Mutating a helical minibinder against YtxJ

The surface covered by the binder consisted of a short helix, rich in small residues with a few acidic ones, and a neighbouring loop bearing a tryptophan. It belonged to the bacillithiol system redox-active protein YtxJ, from a Planctomycetota bacterium.

Target sequence: MSSTAITNETALREWISSDEPRWLFKHSNACGISTAAFDAYHEHLQVHPEQPSAHLVIQTHRPLSNLTAEILGRVHQSPQLFLIRGGEVLWTATHWSISAAAMASAWDAHAA

Starting binder, 93 residues: SVEELIRLIEALLRALRRKRERARSSGSGSAAARAKEGMYEAMIRYLERLRKRVRRGEFDREEIKHGLRLMMEVLDPEGEREIIEGVEEVIRD

All structures here were computed, and each change in binding reflects a model's assessment of the predicted interface, with nothing measured.

At the start, binder residues A42, M43 and Y46 on helix 2, and L70, M71 and V74 on helix 3, gathered around target W96. Binder Y46 also touched target G32 and I33, R49 lay against target A36, and R45 formed a salt bridge with target E43. Each step began from the best design so far, and its mutations were kept only if they improved on it.

The first step, R49→Q/H66→R, left predicted affinity about the same. Glutamine preserved the arginine's contact with target A36 and added a hydrogen bond to target D39, so a neutral polar group seemed able to stand in here. Neither residue at binder position 66 made steady contact.

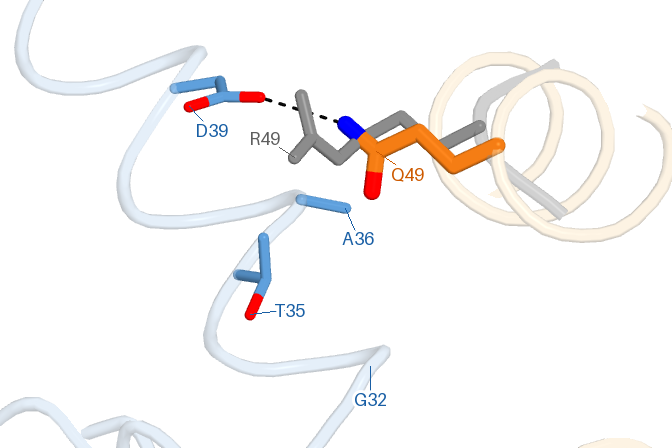
R49→Q near target G32, T35, A36 and D39, with the old side chain gray, the new one orange and target residues blue. Throughout, dashed lines are the polar contacts of just the one model drawn; the text goes by what most predictions agree on, which may be fewer bonds.

With E41→P/M71→F, predicted affinity fell sharply, and the model could no longer place the binder reliably. Binder E41 had only grazed target S99, while M71 had rested against target W96. Proline could have disrupted helix 2, or the rigid phenyl ring could have crowded the tryptophan.

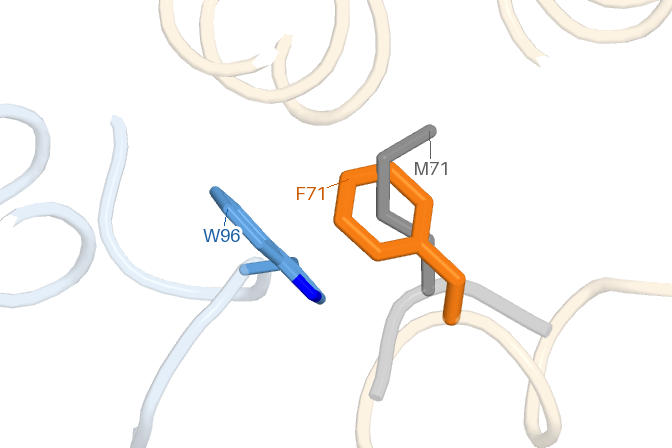
M71→F beside target W96.

L16→F/E41→S also brought a large decrease in predicted affinity, with no dependable binding pose. Binder L16, on helix 1, had no steady target contact, and E41 had very little. The contacts offered no explanation, though a bulkier residue at 16 might have disturbed the binder's own packing.

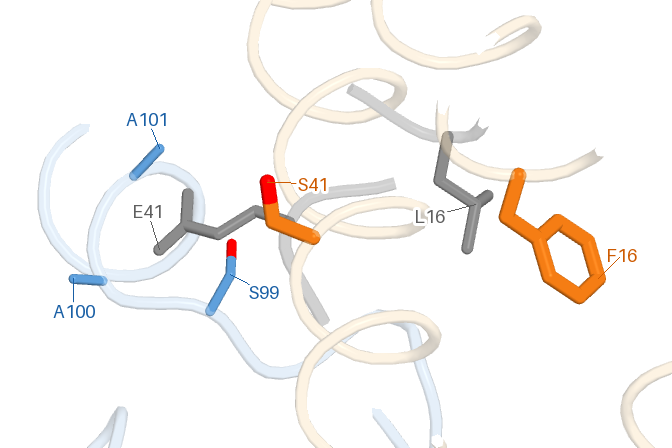
E41→S and L16→F, shown with target S99, A100 and A101.

Next came Y46→I/L70→I, and predicted affinity dropped steeply as the pose became uncertain. Binder Y46 had spanned target G32, I33 and W96, while L70 had touched I33 and made a backbone hydrogen bond to W96. Isoleucine branches close to the backbone and lacks tyrosine's reach, so either replacement could have spoiled the fit.

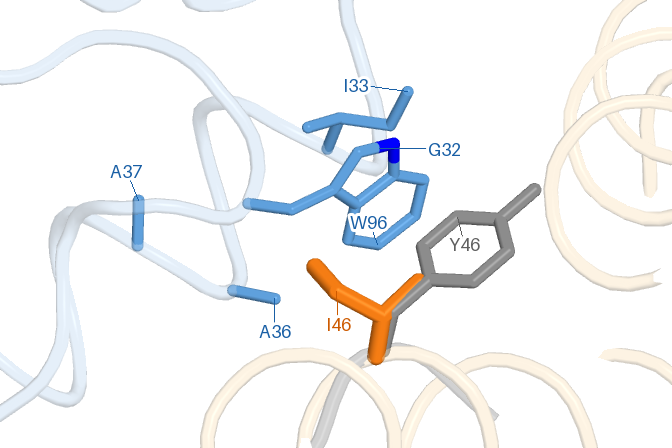
Y46→I, laid onto the earlier design's pose, with target G32, I33, A36, A37 and W96.

L70→S increased predicted affinity. Serine gave up the leucine's contact with target I33 but kept the backbone hydrogen bond to target W96, packed against that residue and formed a second hydrogen bond to it. Elsewhere, binder E41 gained a hydrogen bond to the backbone of target A100, and R49 met target D39. A small hydroxyl side chain apparently suited this spot, since tryptophan offers polar atoms as well as a greasy ring. S70 was carried forward.

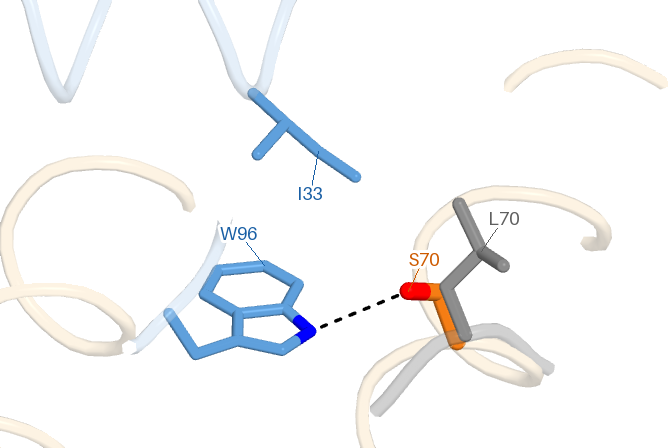
L70→S next to target I33 and W96.

Predicted affinity decreased greatly with E41→S/S70→A, and no reliable pose remained. Serine at binder position 41 was probably too short to reach target A100, and alanine at 70 had no hydroxyl to offer target W96. This pair alone could not show which mattered.

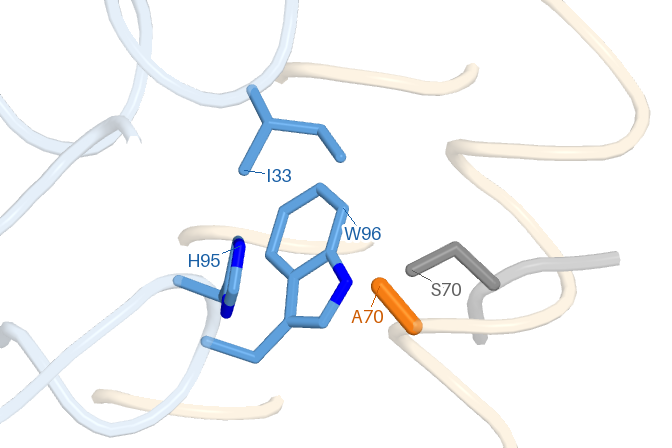
S70→A with target I33, H95 and W96.

E4→M/A42→V made little difference to predicted affinity. Binder position 4 stayed clear of the target. At 42, alanine had touched only target W96, whereas valine also reached A36 and S99. Those gains may have been offset, because binder E41 lost its hydrogen bond, R45 left target A40 and R49 left target A36.

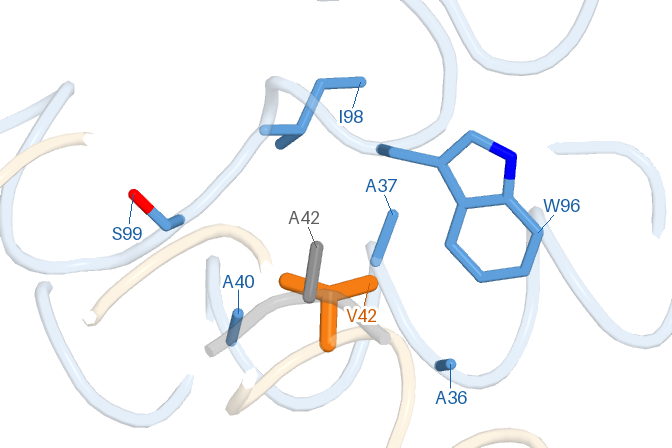
A42→V among target A36, A37, A40, W96, I98 and S99.

The single mutation A42→K caused a large fall in predicted affinity and left the binder without a convincing placement. The snug site beside target W96 had accepted alanine and valine. Lysine was probably too long for it, and would have brought a charge into largely nonpolar surroundings.

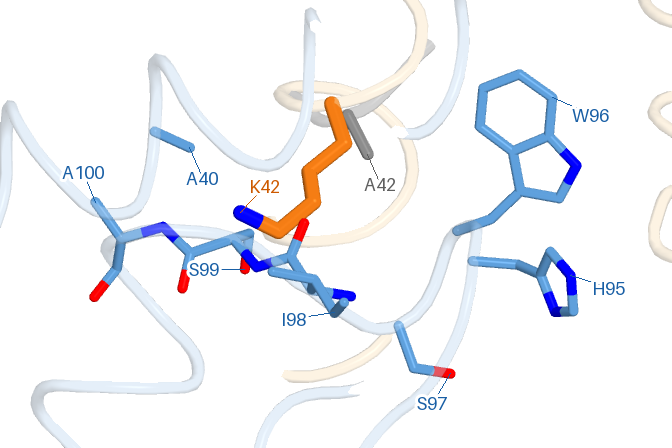
A42→K, laid onto the earlier design's pose, with target A40 and the stretch from H95 to A100.

For E41→S alone, predicted affinity held roughly steady. The contact with target S99 and the hydrogen bond to target A100 both vanished, while binder R45 gained target A36 and R49 lost target D39. The glutamate's contacts thus looked dispensable. That cast suspicion on S70→A in the earlier pair, and more loosely on L16→F, which had been tried before S70 was in place.

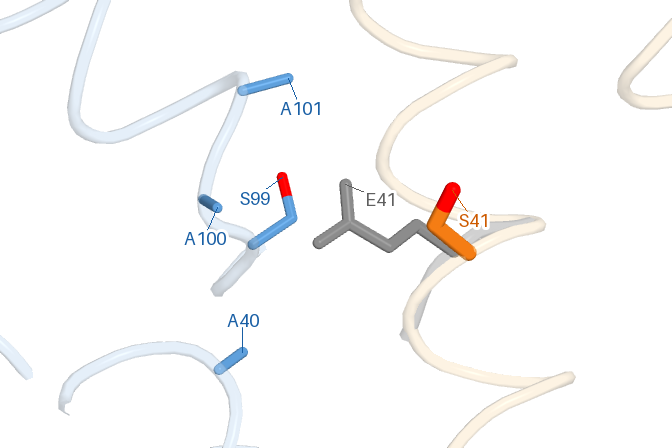
E41→S near target A40, S99, A100 and A101.

G38→N/E41→W lowered predicted affinity drastically, and the model found no pose it trusted. Binder G38 had sat just within reach of target W96 and S99, where any side chain might have lacked room. Tryptophan at 41 also put a large ring where glutamate had met the target loop, so crowding was plausible at either site.

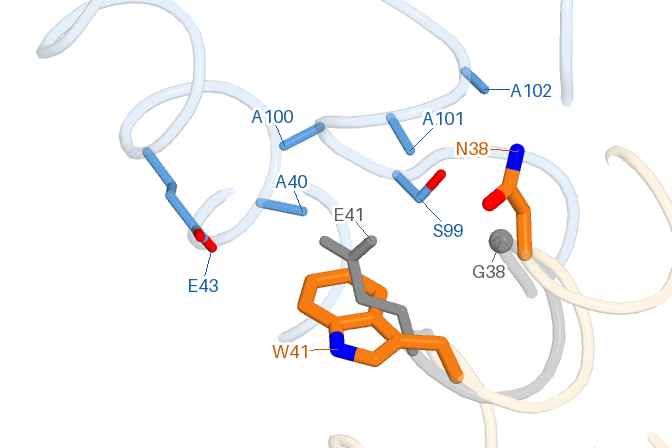
E41→W and G38→N, shown with target A40, E43 and S99 to A102.

A steep decrease in predicted affinity followed M39→L/E41→L, again without a settled pose. Binder M39 had brushed target W96, and branched leucine may have fitted less well than flexible methionine. Leucine at 41 could not hydrogen bond to target A100, but serine had lost that bond harmlessly, so this loss alone was an unlikely cause.

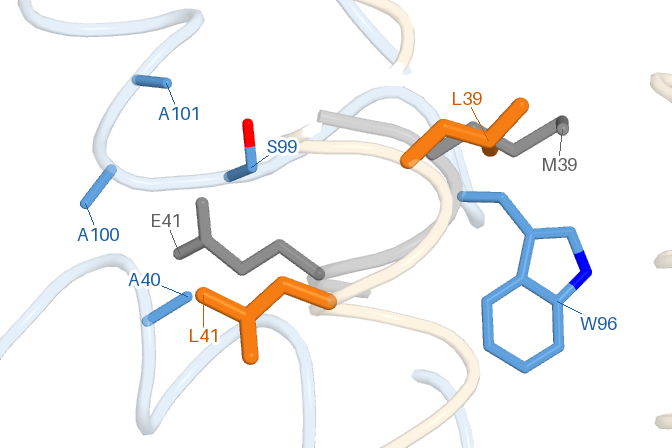
E41→L and M39→L, shown with target A40, W96, S99, A100 and A101.

R53→K left predicted affinity essentially unchanged. The arginine, farther along binder helix 2, had only skimmed target G32. Lysine kept the charge and made no steady contact, as might be expected at the rim of an interface.

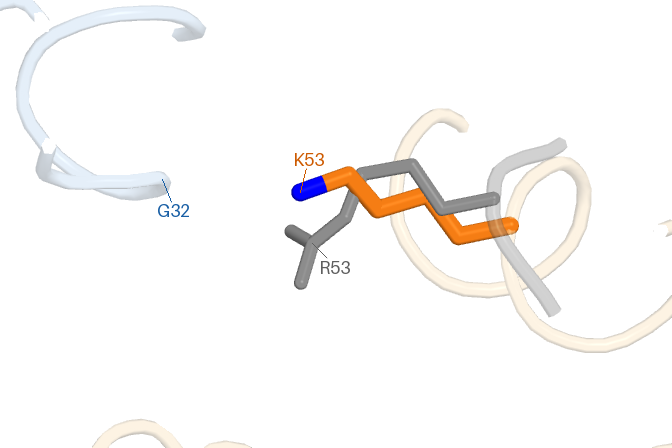
R53→K near target G32.

Nor did predicted affinity move appreciably with E63→A. This glutamate on binder helix 3 had been in marginal contact with target A30 and G32, and alanine made no lasting contact. The long acidic side chain had apparently contributed little.

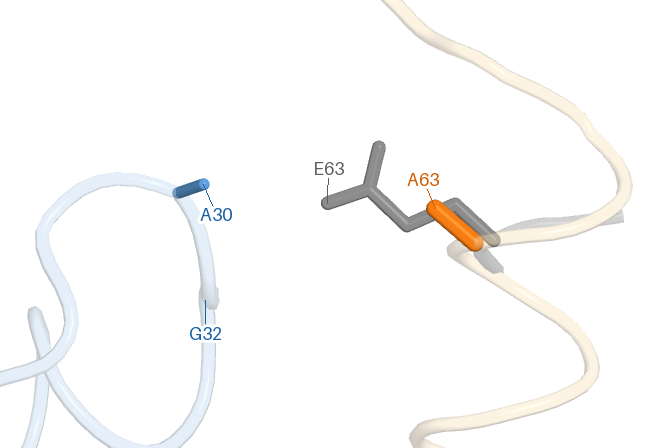
E63→A near target A30 and G32.

With A42→V/I91→L, predicted affinity increased, and both mutations were kept. Valine again extended the alanine's contact with target W96 to A36 and S99, while binder E41 lost its hydrogen bond and R49 lost its packing against target A36 and D39. Position 91, on binder helix 4, made no steady contact before or after. Since valine had brought no gain alongside E4→M, the distant partner mutations may have mattered, in a way the contacts did not reveal.

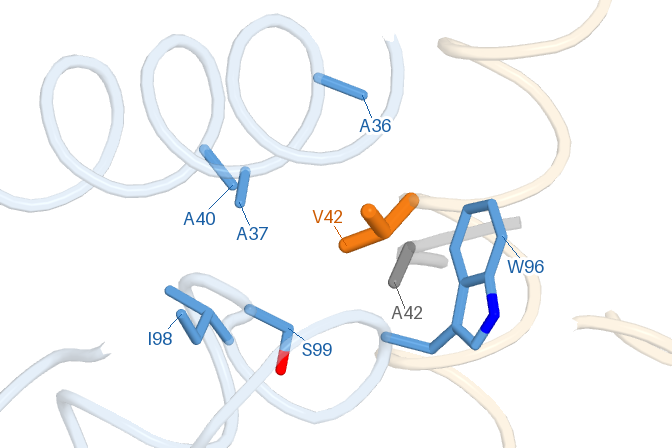
A42→V with target A36, A37, A40, W96, I98 and S99.

E63→D/M71→I raised predicted affinity and became the best design so far. Where glutamate had hardly reached target G32, aspartate packed against target C31 and hydrogen bonded to the backbone of G32. Short carboxylates often pair well with exposed backbone amides at the start of a helix, which may have applied here. Isoleucine kept the methionine's contact with target W96, and binder H66 came to rest on target I33. The gain belonged to the pair, as neither was tried alone.

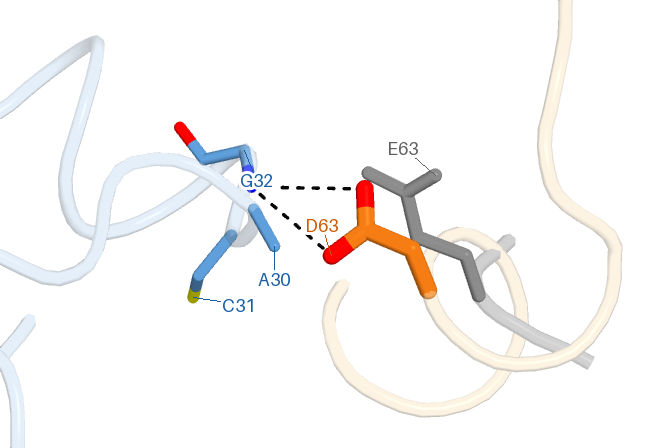
E63→D beside target A30, C31 and G32.

R45→K/Y46→V sent predicted affinity far down, with no trustworthy pose. Lysine kept the positive charge but had less reach for the salt bridge with target E43. Valine, much smaller than tyrosine, was unlikely to cover target G32, I33 and W96 together, making it perhaps the more disruptive change.

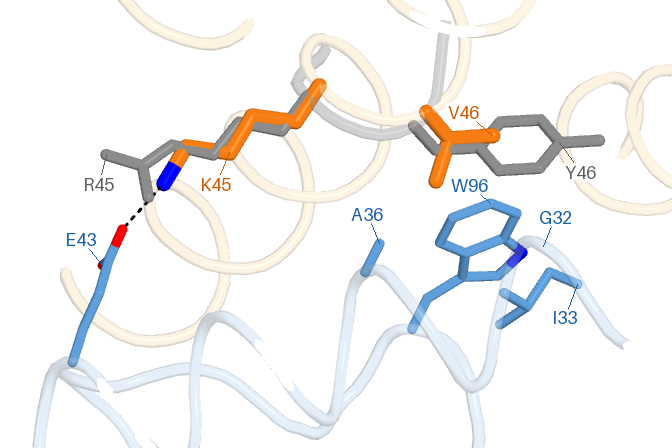
Y46→V and R45→K, shown with target G32, I33, A36, E43 and W96.

Y46→M/R49→T likewise produced a large decrease in predicted affinity and an unresolved pose. Binder R49 had by then settled against target T35 and formed a salt bridge with target D39, which threonine could not reproduce. Methionine offered length but no flat ring. Three different replacements of Y46 had now accompanied steep falls, pointing to the tyrosine, although each came with a second mutation.

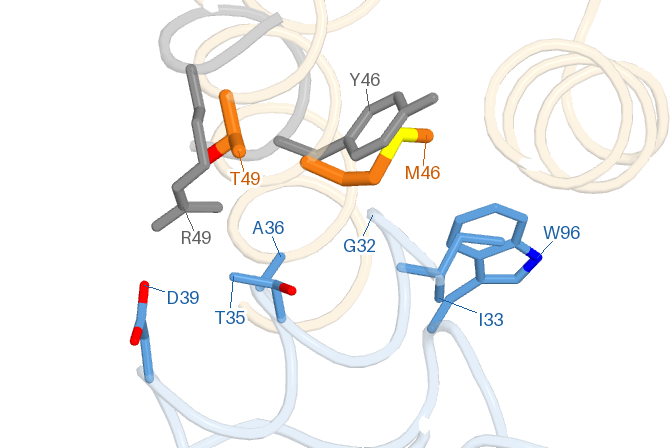
Y46→M and R49→T, shown with target G32, I33, T35, A36, D39 and W96.

With S70→A/P77→E, predicted affinity decreased greatly. The binder still docked, and alanine packed against target W96 with a backbone hydrogen bond, but the serine's side-chain hydrogen bond was gone. Binder position 77 made no steady contact either way, though removing proline could have loosened its loop. Together with the earlier S70→A pair, this suggested that the hydroxyl mattered.

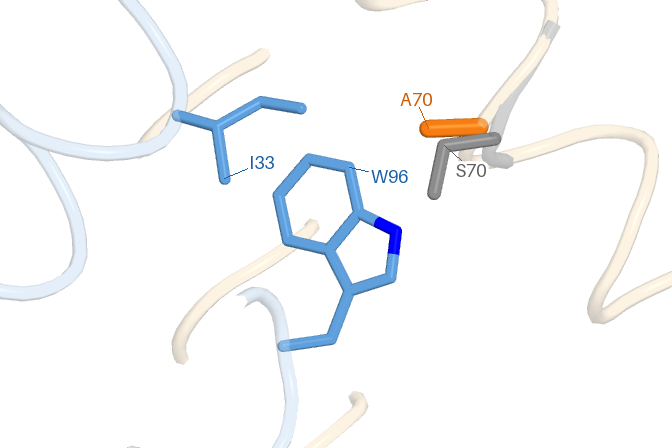
S70→A beside target I33 and W96.

The best design overall carried A42→V/E63→D/L70→S/M71→I/I91→L. Its predicted affinity was far above that of the start, and its interface was modelled with confidence.

Final binder: SVEELIRLIEALLRALRRKRERARSSGSGSAAARAKEGMYEVMIRYLERLRKRVRRGEFDREDIKHGLRSIMEVLDPEGEREIIEGVEEVLRD

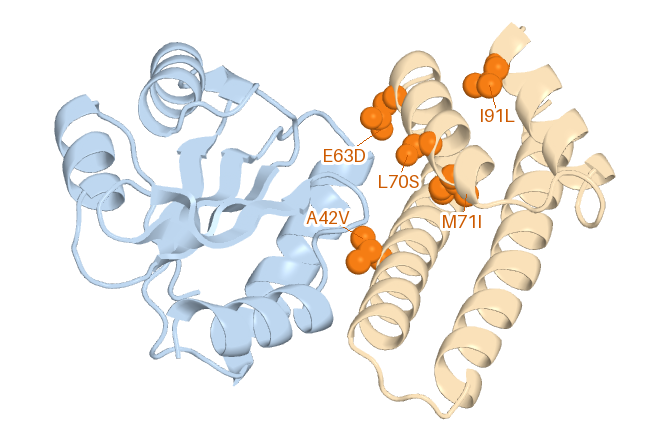
The whole final complex, with the target pale blue, the binder pale orange and the side chains that differ from the start as orange spheres.

The predictions favored, above all, a close-fitting enclosure for target W96. On the binder, that meant nonpolar side chains at M39, M43 and I71, a compact one such as valine at 42, a small hydrogen-bonding serine at 70, and the broad ring of Y46 reaching across to target G32 and I33. Around this centre, the best design placed a short acid, D63, at the backbone of target G32, H66 against target I33, and R45 and R49 opposite the target's acidic E43 and D39. Binder positions 41 and 53 tolerated serine and lysine, respectively.

The clearest thing to avoid was a long, charged side chain at binder position 42. On the less certain evidence of paired mutations, the predictions also argued against replacing Y46 with an aliphatic residue, trimming S70 to alanine, adding bulk at 38 or 71, and putting proline or a large nonpolar residue at 41.